The target was a CheY-like chemotaxis protein from Azospirillum, possibly a single domain of it. Its site combined a helical face, hydrophobic at one end and acidic at the other, with neighbouring loops.

Target sequence: METNRLNPVTPATVLVVEDEALVRMMTVDLIEDMGYRVIDAGSAEEALEHIRDEPRIDVLFTDIRMPGLDGFALAERVRALRPSIKVIYATGYADMERTPSPHAIGPLLRKPYEPDKLNETIQQAMADI

Starting minibinder, 79 residues: GNEEVEELFEIARAGEGEYEDVAEMILIAIKNHKLSKEEIRVILDYLEDMLEYLEEYDNDPILIMVVRFMIRKLEKMLQ

Backbone model:
Amino acid sequence: METNRLNPVTPATVLVVEDEALVRMMTVDLIEDMGYRVIDAGSAEEALEHIRDEPRIDVLFTDIRMPGLDGFALAERVRALRPSIKVIYATGYADMERTPSPHAIGPLLRKPYEPDKLNETIQQAMADI
Amino acid sequence: GNEEVEELFEIARAGEGEYEDVAEMILIAIKNHKLSKEEIRVILDYLEDMLEYLEEYDNDPILIMVVRFMIRKLEKMLQ
Repeated sequence: METNRLNPVTPATVLVVEDEALVRMMTVDLIEDMGYRVIDAGSAEEALEHIRDEPRIDVLFTDIRMPGLDGFALAERVRALRPSIKVIYATGYADMERTPSPHAIGPLLRKPYEPDKLNETIQQAMADI
Repeated sequence: GNEEVEELFEIARAGEGEYEDVAEMILIAIKNHKLSKEEIRVILDYLEDMLEYLEEYDNDPILIMVVRFMIRKLEKMLQ
């Protein structure tokens, strides 16, 4: 019989999906500095591979506009595979939020990120579990 | 390796290179290599010039965000 009363601590895992390499590298570093485990993907297809392969992903942090499958469509597919996953959408600086999707299943965070706002958004997503 | 940092240093001292390419080299260097304080100061000078140019002549808010992030990171490494 295994006891888990000793409160083992493993950091929450965030999957970052961002096709712009510089933004992805910056975002990974910011989220890692907050104490999370980060897995990154440069495309929705790569993100779906991680969803199939990784035992734990707590948060999907995805850009909305990407070549191919966009962040709303990605989130829909990911939620079908991981119903408890929390989703945060990133929007670009010049993005006027012209077409907010009625299918959005989580908050939108506007670039450029303030570190405190990014952390608050992730913490709130985790608290809604 | 060491060749990547030396190439970056030479580019930064000369004030050369395409900004997006050099920014990627800097991020890789920050993540993968121990940078000396001298190297950090040279890179910071390059980034400050890049930021000034971007803000004045080429309003690319995403690249500005990344450059500001790198400056902040490198300044902490000097402390």

All structures and binding effects described here were computed rather than measured and, however reasonable, remain predictions.

Initially, A23 and L27 on binder helix 2 lay against target L22, with L27 also reaching target M25. Along binder helix 4, P61 and I62 met the target loops, M65, V66 and F69 gathered around target M26, and K73 paired with target D29 and D33. Each variant was compared with the best design so far, termed the reference.

## Variant 1

Together, E20L, E24Y and F69A were predicted to impair binding. The binder's F69 ring had covered target M26, D29 and L30, whereas alanine reached only M26. Y24 gained packing against target L22, apparently too little to compensate. The starting design remained the reference.

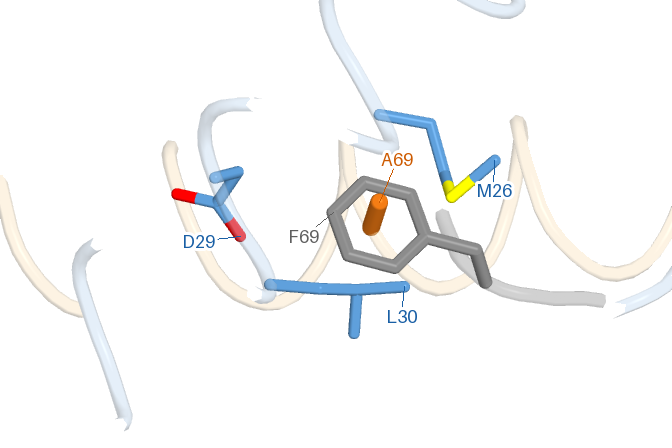
F69A beside target M26, D29 and L30, with the old side chain gray, the new one orange and target residues blue. Only one of the repeated predictions is pictured each time, with dashes for its possible hydrogen bonds; the text follows the consensus of the predictions, so the two can differ.

## Variant 2

With P61N and M65R, predicted binding was greatly reduced. Binder P61 had rested on target Y93, and M65 on target M26 and P112. The variant could not be placed reliably, so a penalty for bringing charge into this nonpolar patch was only a conjecture.

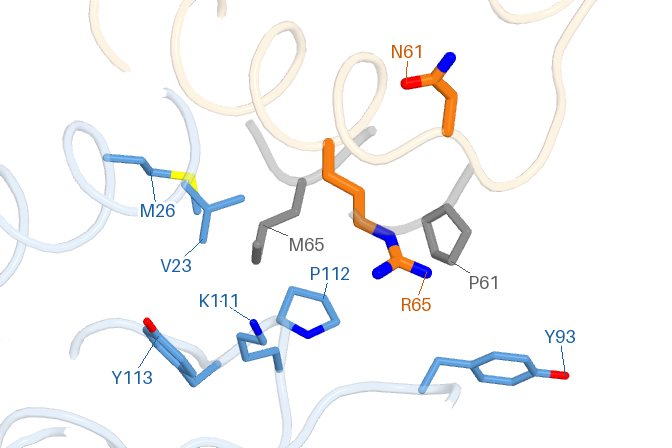
M65R and P61N with target M26, Y93, K111 and P112.

## Variant 3

E10R, E55I and F69H were expected to enhance affinity, and all were carried forward. Binder H69 preserved the ring's packing on target M26, D29 and L30 and added a hydrogen bond to D29. A polar ring probably suited this border between hydrophobic and acidic surface, since the other replacements, in helices 1 and 3, made no persistent target contact.

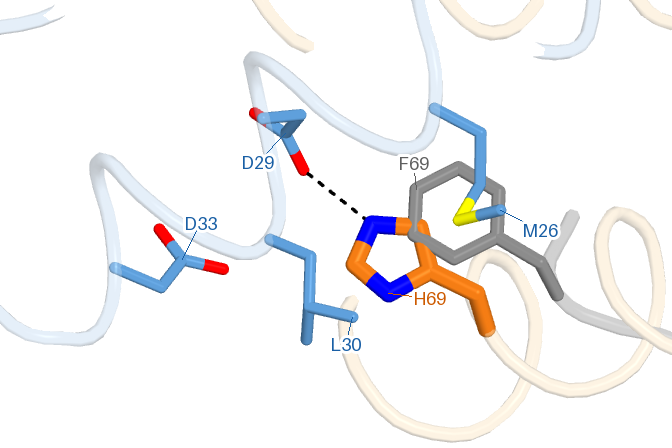
F69H with target M26, D29, L30 and D33.

## Variant 4

The pair L63V and H69L was predicted to impair binding. Leucine at binder position 69 retained target M26 but lost D29 and L30, hydrogen bond included, suggesting that hydrophobicity alone was insufficient there. Shortening binder L63 also removed a marginal contact with target L22.

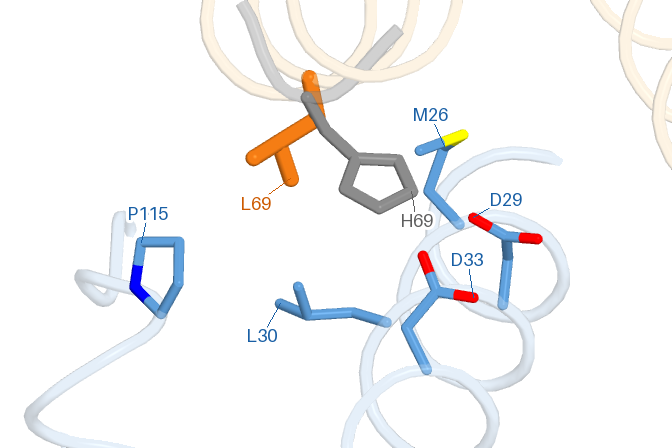
H69L with target M26, D29 and L30.

## Variant 5

Predicted binding was reduced by E24L, V66F and K73R. The bulkier binder F66 exchanged target L22 for V23, and R73 kept the salt bridge to target D29 but not to D33. Either change may have outweighed the new packing of binder L24 on target L22.

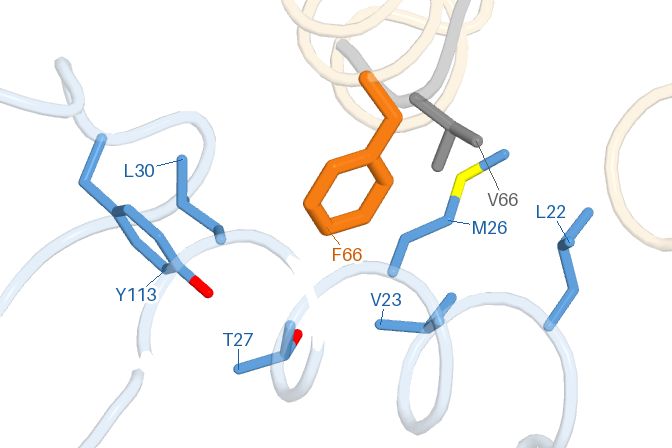
V66F among target L22, V23, M26 and Y113.

## Variant 6

I28G with K73N was expected to reduce affinity. Glycine removed a helix 2 side chain that had leaned on target M25, and may also have loosened the helix. The short, neutral binder N73 only grazed target D29, giving up lysine's charge pairing with D29 and D33.

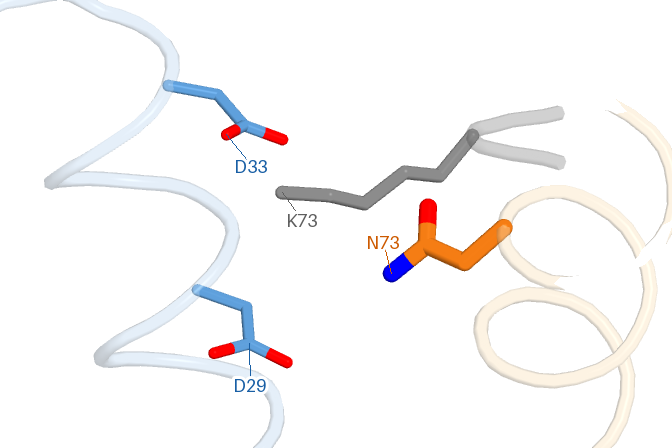
K73N opposite target D29 and D33.

## Variant 7

E24M and I62N were predicted to improve binding greatly, and both entered the reference. Binder E24 had packed only on target M25, whereas methionine spread over A21, L22 and M25, a nonpolar patch plausibly better served by an uncharged chain. Binder N62 lay against target V23 and hydrogen-bonded to K111. Elsewhere, binder K31 gained a salt bridge to target D29. Neither replacement could be credited alone.

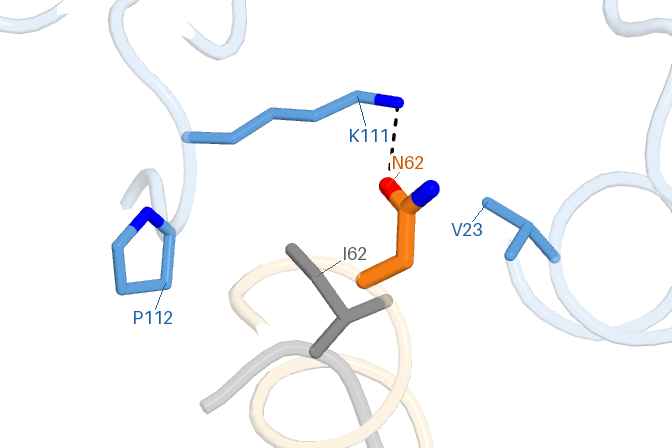
I62N with target V23, K111 and P112.

## Variant 8

Introducing E20K and P61E was expected to reduce affinity sharply. Binder E20 had sat near the target's own E20, so reversing its charge might have relieved repulsion, while binder P61 had packed against target K111 and P112. No dependable arrangement of the complex emerged, leaving the result unexplained by contacts.

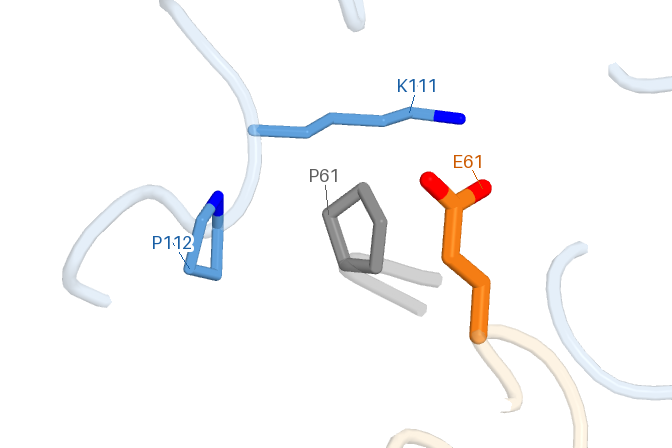
P61E near target K111 and P112, with the variant laid onto the earlier design's pose.

## Variant 9

With L27K, N62M and M65Y, predicted binding was much reduced. Lysine at binder position 27 lost leucine's hold on target M25 and M26, probably a poor surface for a charge. Binder M62 could not keep the hydrogen bond to target K111, and Y65 no longer reached target K111 or Y113. The binder shifted, drawing its M24 off target A21 and L22.

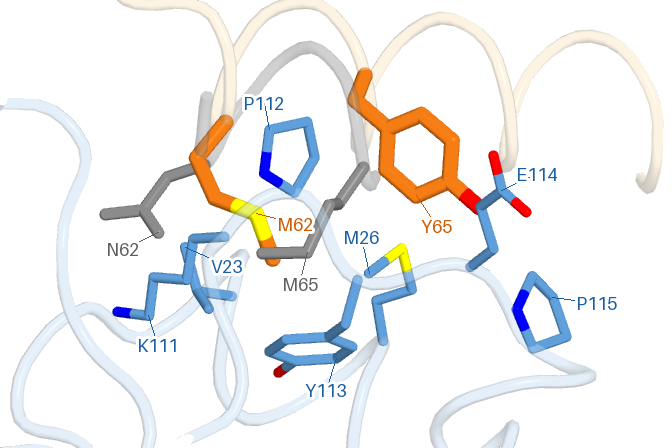
M65Y and N62M with target V23, M26, K111, P112 and Y113.

## Variant 10

N2D, E38D, P61E and H69Y left predicted binding essentially unchanged and were not retained. Binder Y69 kept histidine's interactions and added a hydrogen bond to the backbone of target L30, while binder E61 formed a backbone hydrogen bond with target Y93. Losing the binder's K31 salt bridge and N62 hydrogen bond may have offset these gains. Positions 2 and 38 lay outside the interface.

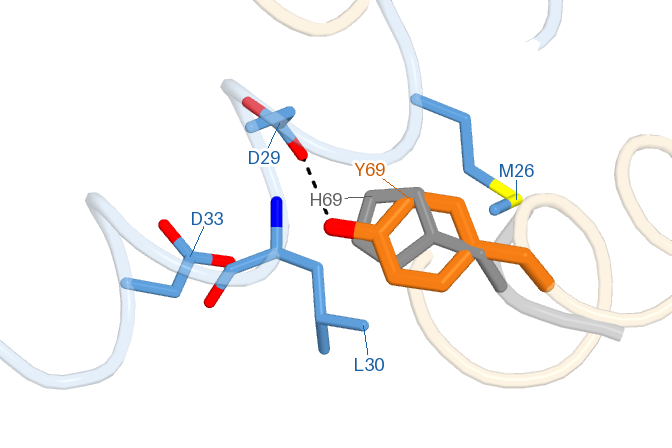
H69Y with target M26, D29, L30 and D33.

## Variant 11

R68F and K73G were predicted to impair binding severely. Binder position 68 only skimmed the target with either side chain. Glycine at 73 abolished the salt bridges to target D29 and D33, and binder H69 lost its hydrogen bond to D29, making disengagement from the acidic patch the likelier cause.

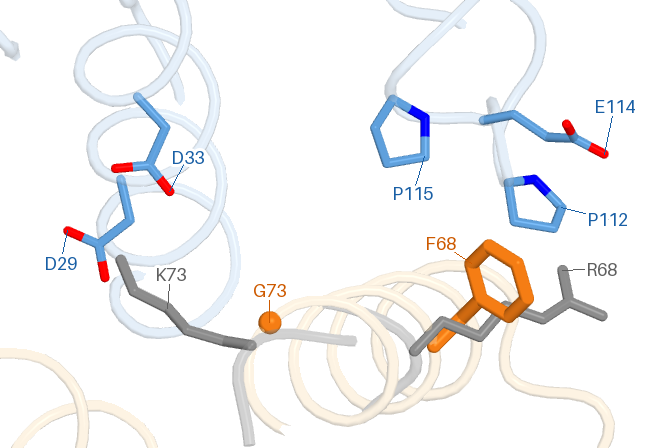
K73G and R68F with target D29, D33, P112, E114 and P115.

## Variant 12

The set E20R, M65I, H69N and R72S was expected to reduce affinity. The binder adopted a different pose, in which none of the replaced helix 4 residues held a stable contact. The losses included binder M65 and H69 packing around target M26, and the salt bridge from binder R72 to target E114. Individual effects could not be separated.

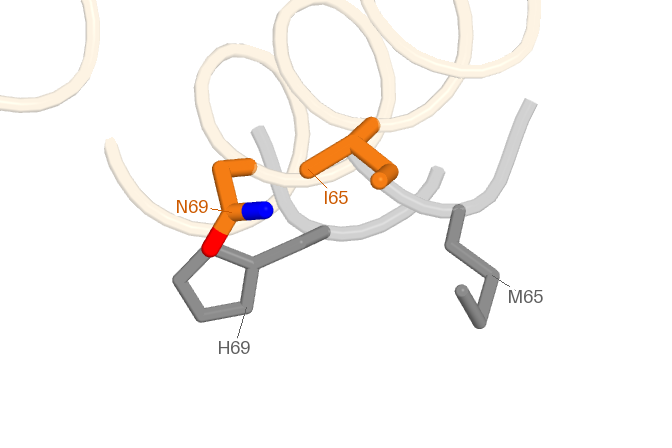
M65I and H69N, with the old binder laid onto the new pose and no target residue near enough to draw.

## Variant 13

Predicted binding was improved by E3P, M25L, K31R and P61Q, which were all kept. Binder R31 extended lysine's salt bridge with target D29 to E32 and packed against target M25, consistent with arginine's longer reach and broader charged group. Binder Q61 made a backbone hydrogen bond with target Y93, and binder N62 switched its hydrogen bonding from target K111 to Y93. Binder positions 3 and 25 had no lasting target contact.

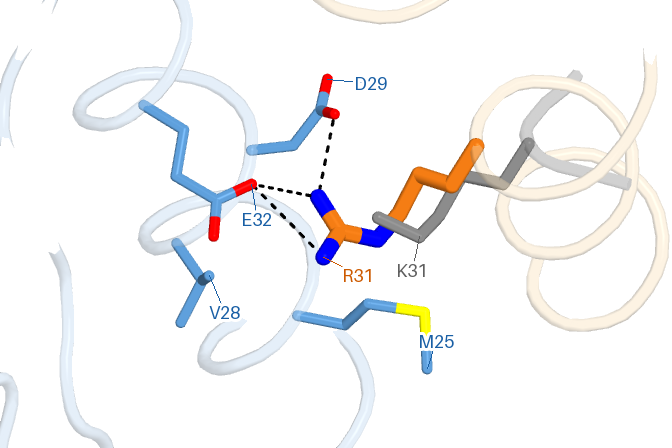
K31R with target M25, V28, D29 and E32.

## Variant 14

Q61F and N62Y were expected to reduce affinity substantially. Both rings found packing partners, binder F61 on target Y93 and binder Y62 on target V23 and K111, but the hydrogen bonds to Y93 disappeared. Aromatic bulk seemed a poor substitute for polar contacts at this loop.

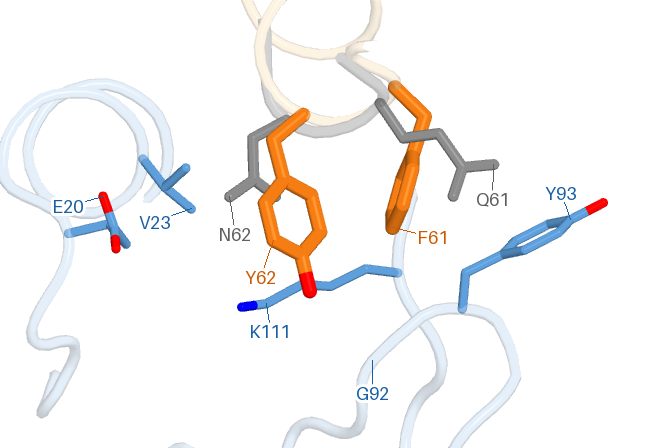
N62Y and Q61F with target V23, Y93 and K111.

## Variant 15

L27F, R31E and M65L were predicted to impair binding. Binder E31 placed a negative charge beside target D29, where arginine had formed a salt bridge. This looked the likeliest liability, as binder L65 kept methionine's partners and F27 widened its contacts to target L22 and D29. However, hydrogen bonds from binder Q61 and N62 to target Y93 were also lost.

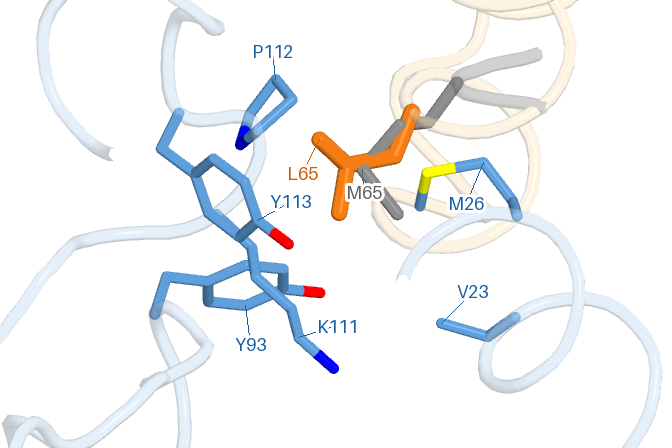
M65L with target M26, K111, P112 and Y113.

## Variant 16

With L27F, Q61Y and K73D, predicted binding was strongly reduced. Binder D73 faced target D29 and D33 with a like charge, presumably turning attraction into repulsion. Binder Y61 lay against the target loops without the backbone hydrogen bond to Y93. Binder F27 again reached target L22, but its own effect remained unresolved.

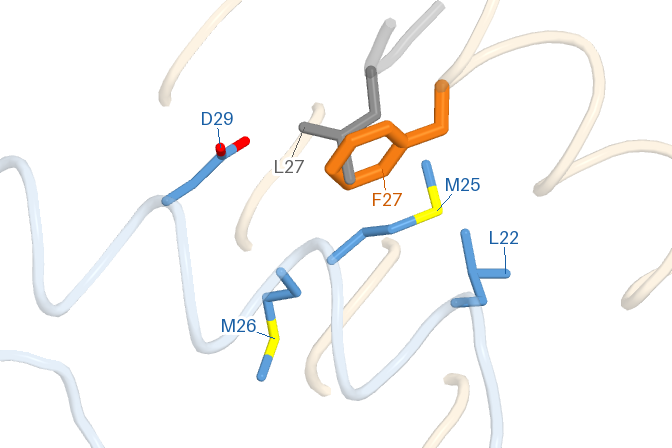
L27F with target L22, M25, M26 and D29.

## Variant 17

I28S and V66M were expected to reduce affinity. The small, polar binder S28 scarcely reached target M25, which isoleucine had covered. Binder M66 kept valine's partners, target L22 and M26, but binder L27 lost M26. Less complete burial of the target's methionines was a possible explanation.

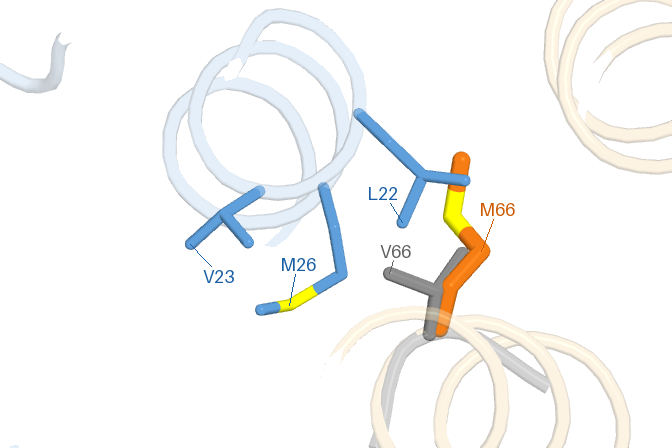
V66M with target L22, V23 and M26.

## Final design and target preferences

Variant 13 was the best overall, with predicted binding greatly improved over the start. It carried E3P, E10R, E24M, M25L, K31R, E55I, P61Q, I62N and F69H.

Final sequence: GNPEVEELFRIARAGEGEYEDVAMLILIAIRNHKLSKEEIRVILDYLEDMLEYLIEYDNDQNLIMVVRHMIRKLEKMLQ

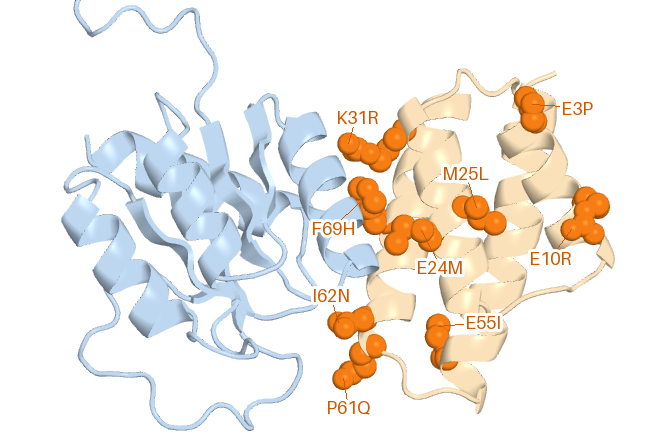
The final complex, with the target pale blue, the binder pale orange and side chains differing from the start as orange spheres.

The predictions favored nonpolar binder residues over the target's A21, L22, M25 and M26: M24, L27 and I28 on helix 2, and M65 and V66 on helix 4, with M65 extending to the target's K111–Y113 loop. Opposite target D29, E32 and D33, they favored positive charges at binder positions 31 and 73. Between these surfaces, position 69 was best served by a hydrogen-bonding ring, histidine or possibly tyrosine. Near target Y93, the preferred binder residues were the polar Q61 and N62.

Because replacements were always combined, the features to avoid were inferred from groups. The predictions disfavored variants with acidic residues at binder positions 31 or 73, loss of lysine at 73, small or aliphatic residues at 69, charge at 27 or 65, truncation at 28, larger residues at 66, or aromatic rings at 61 and 62.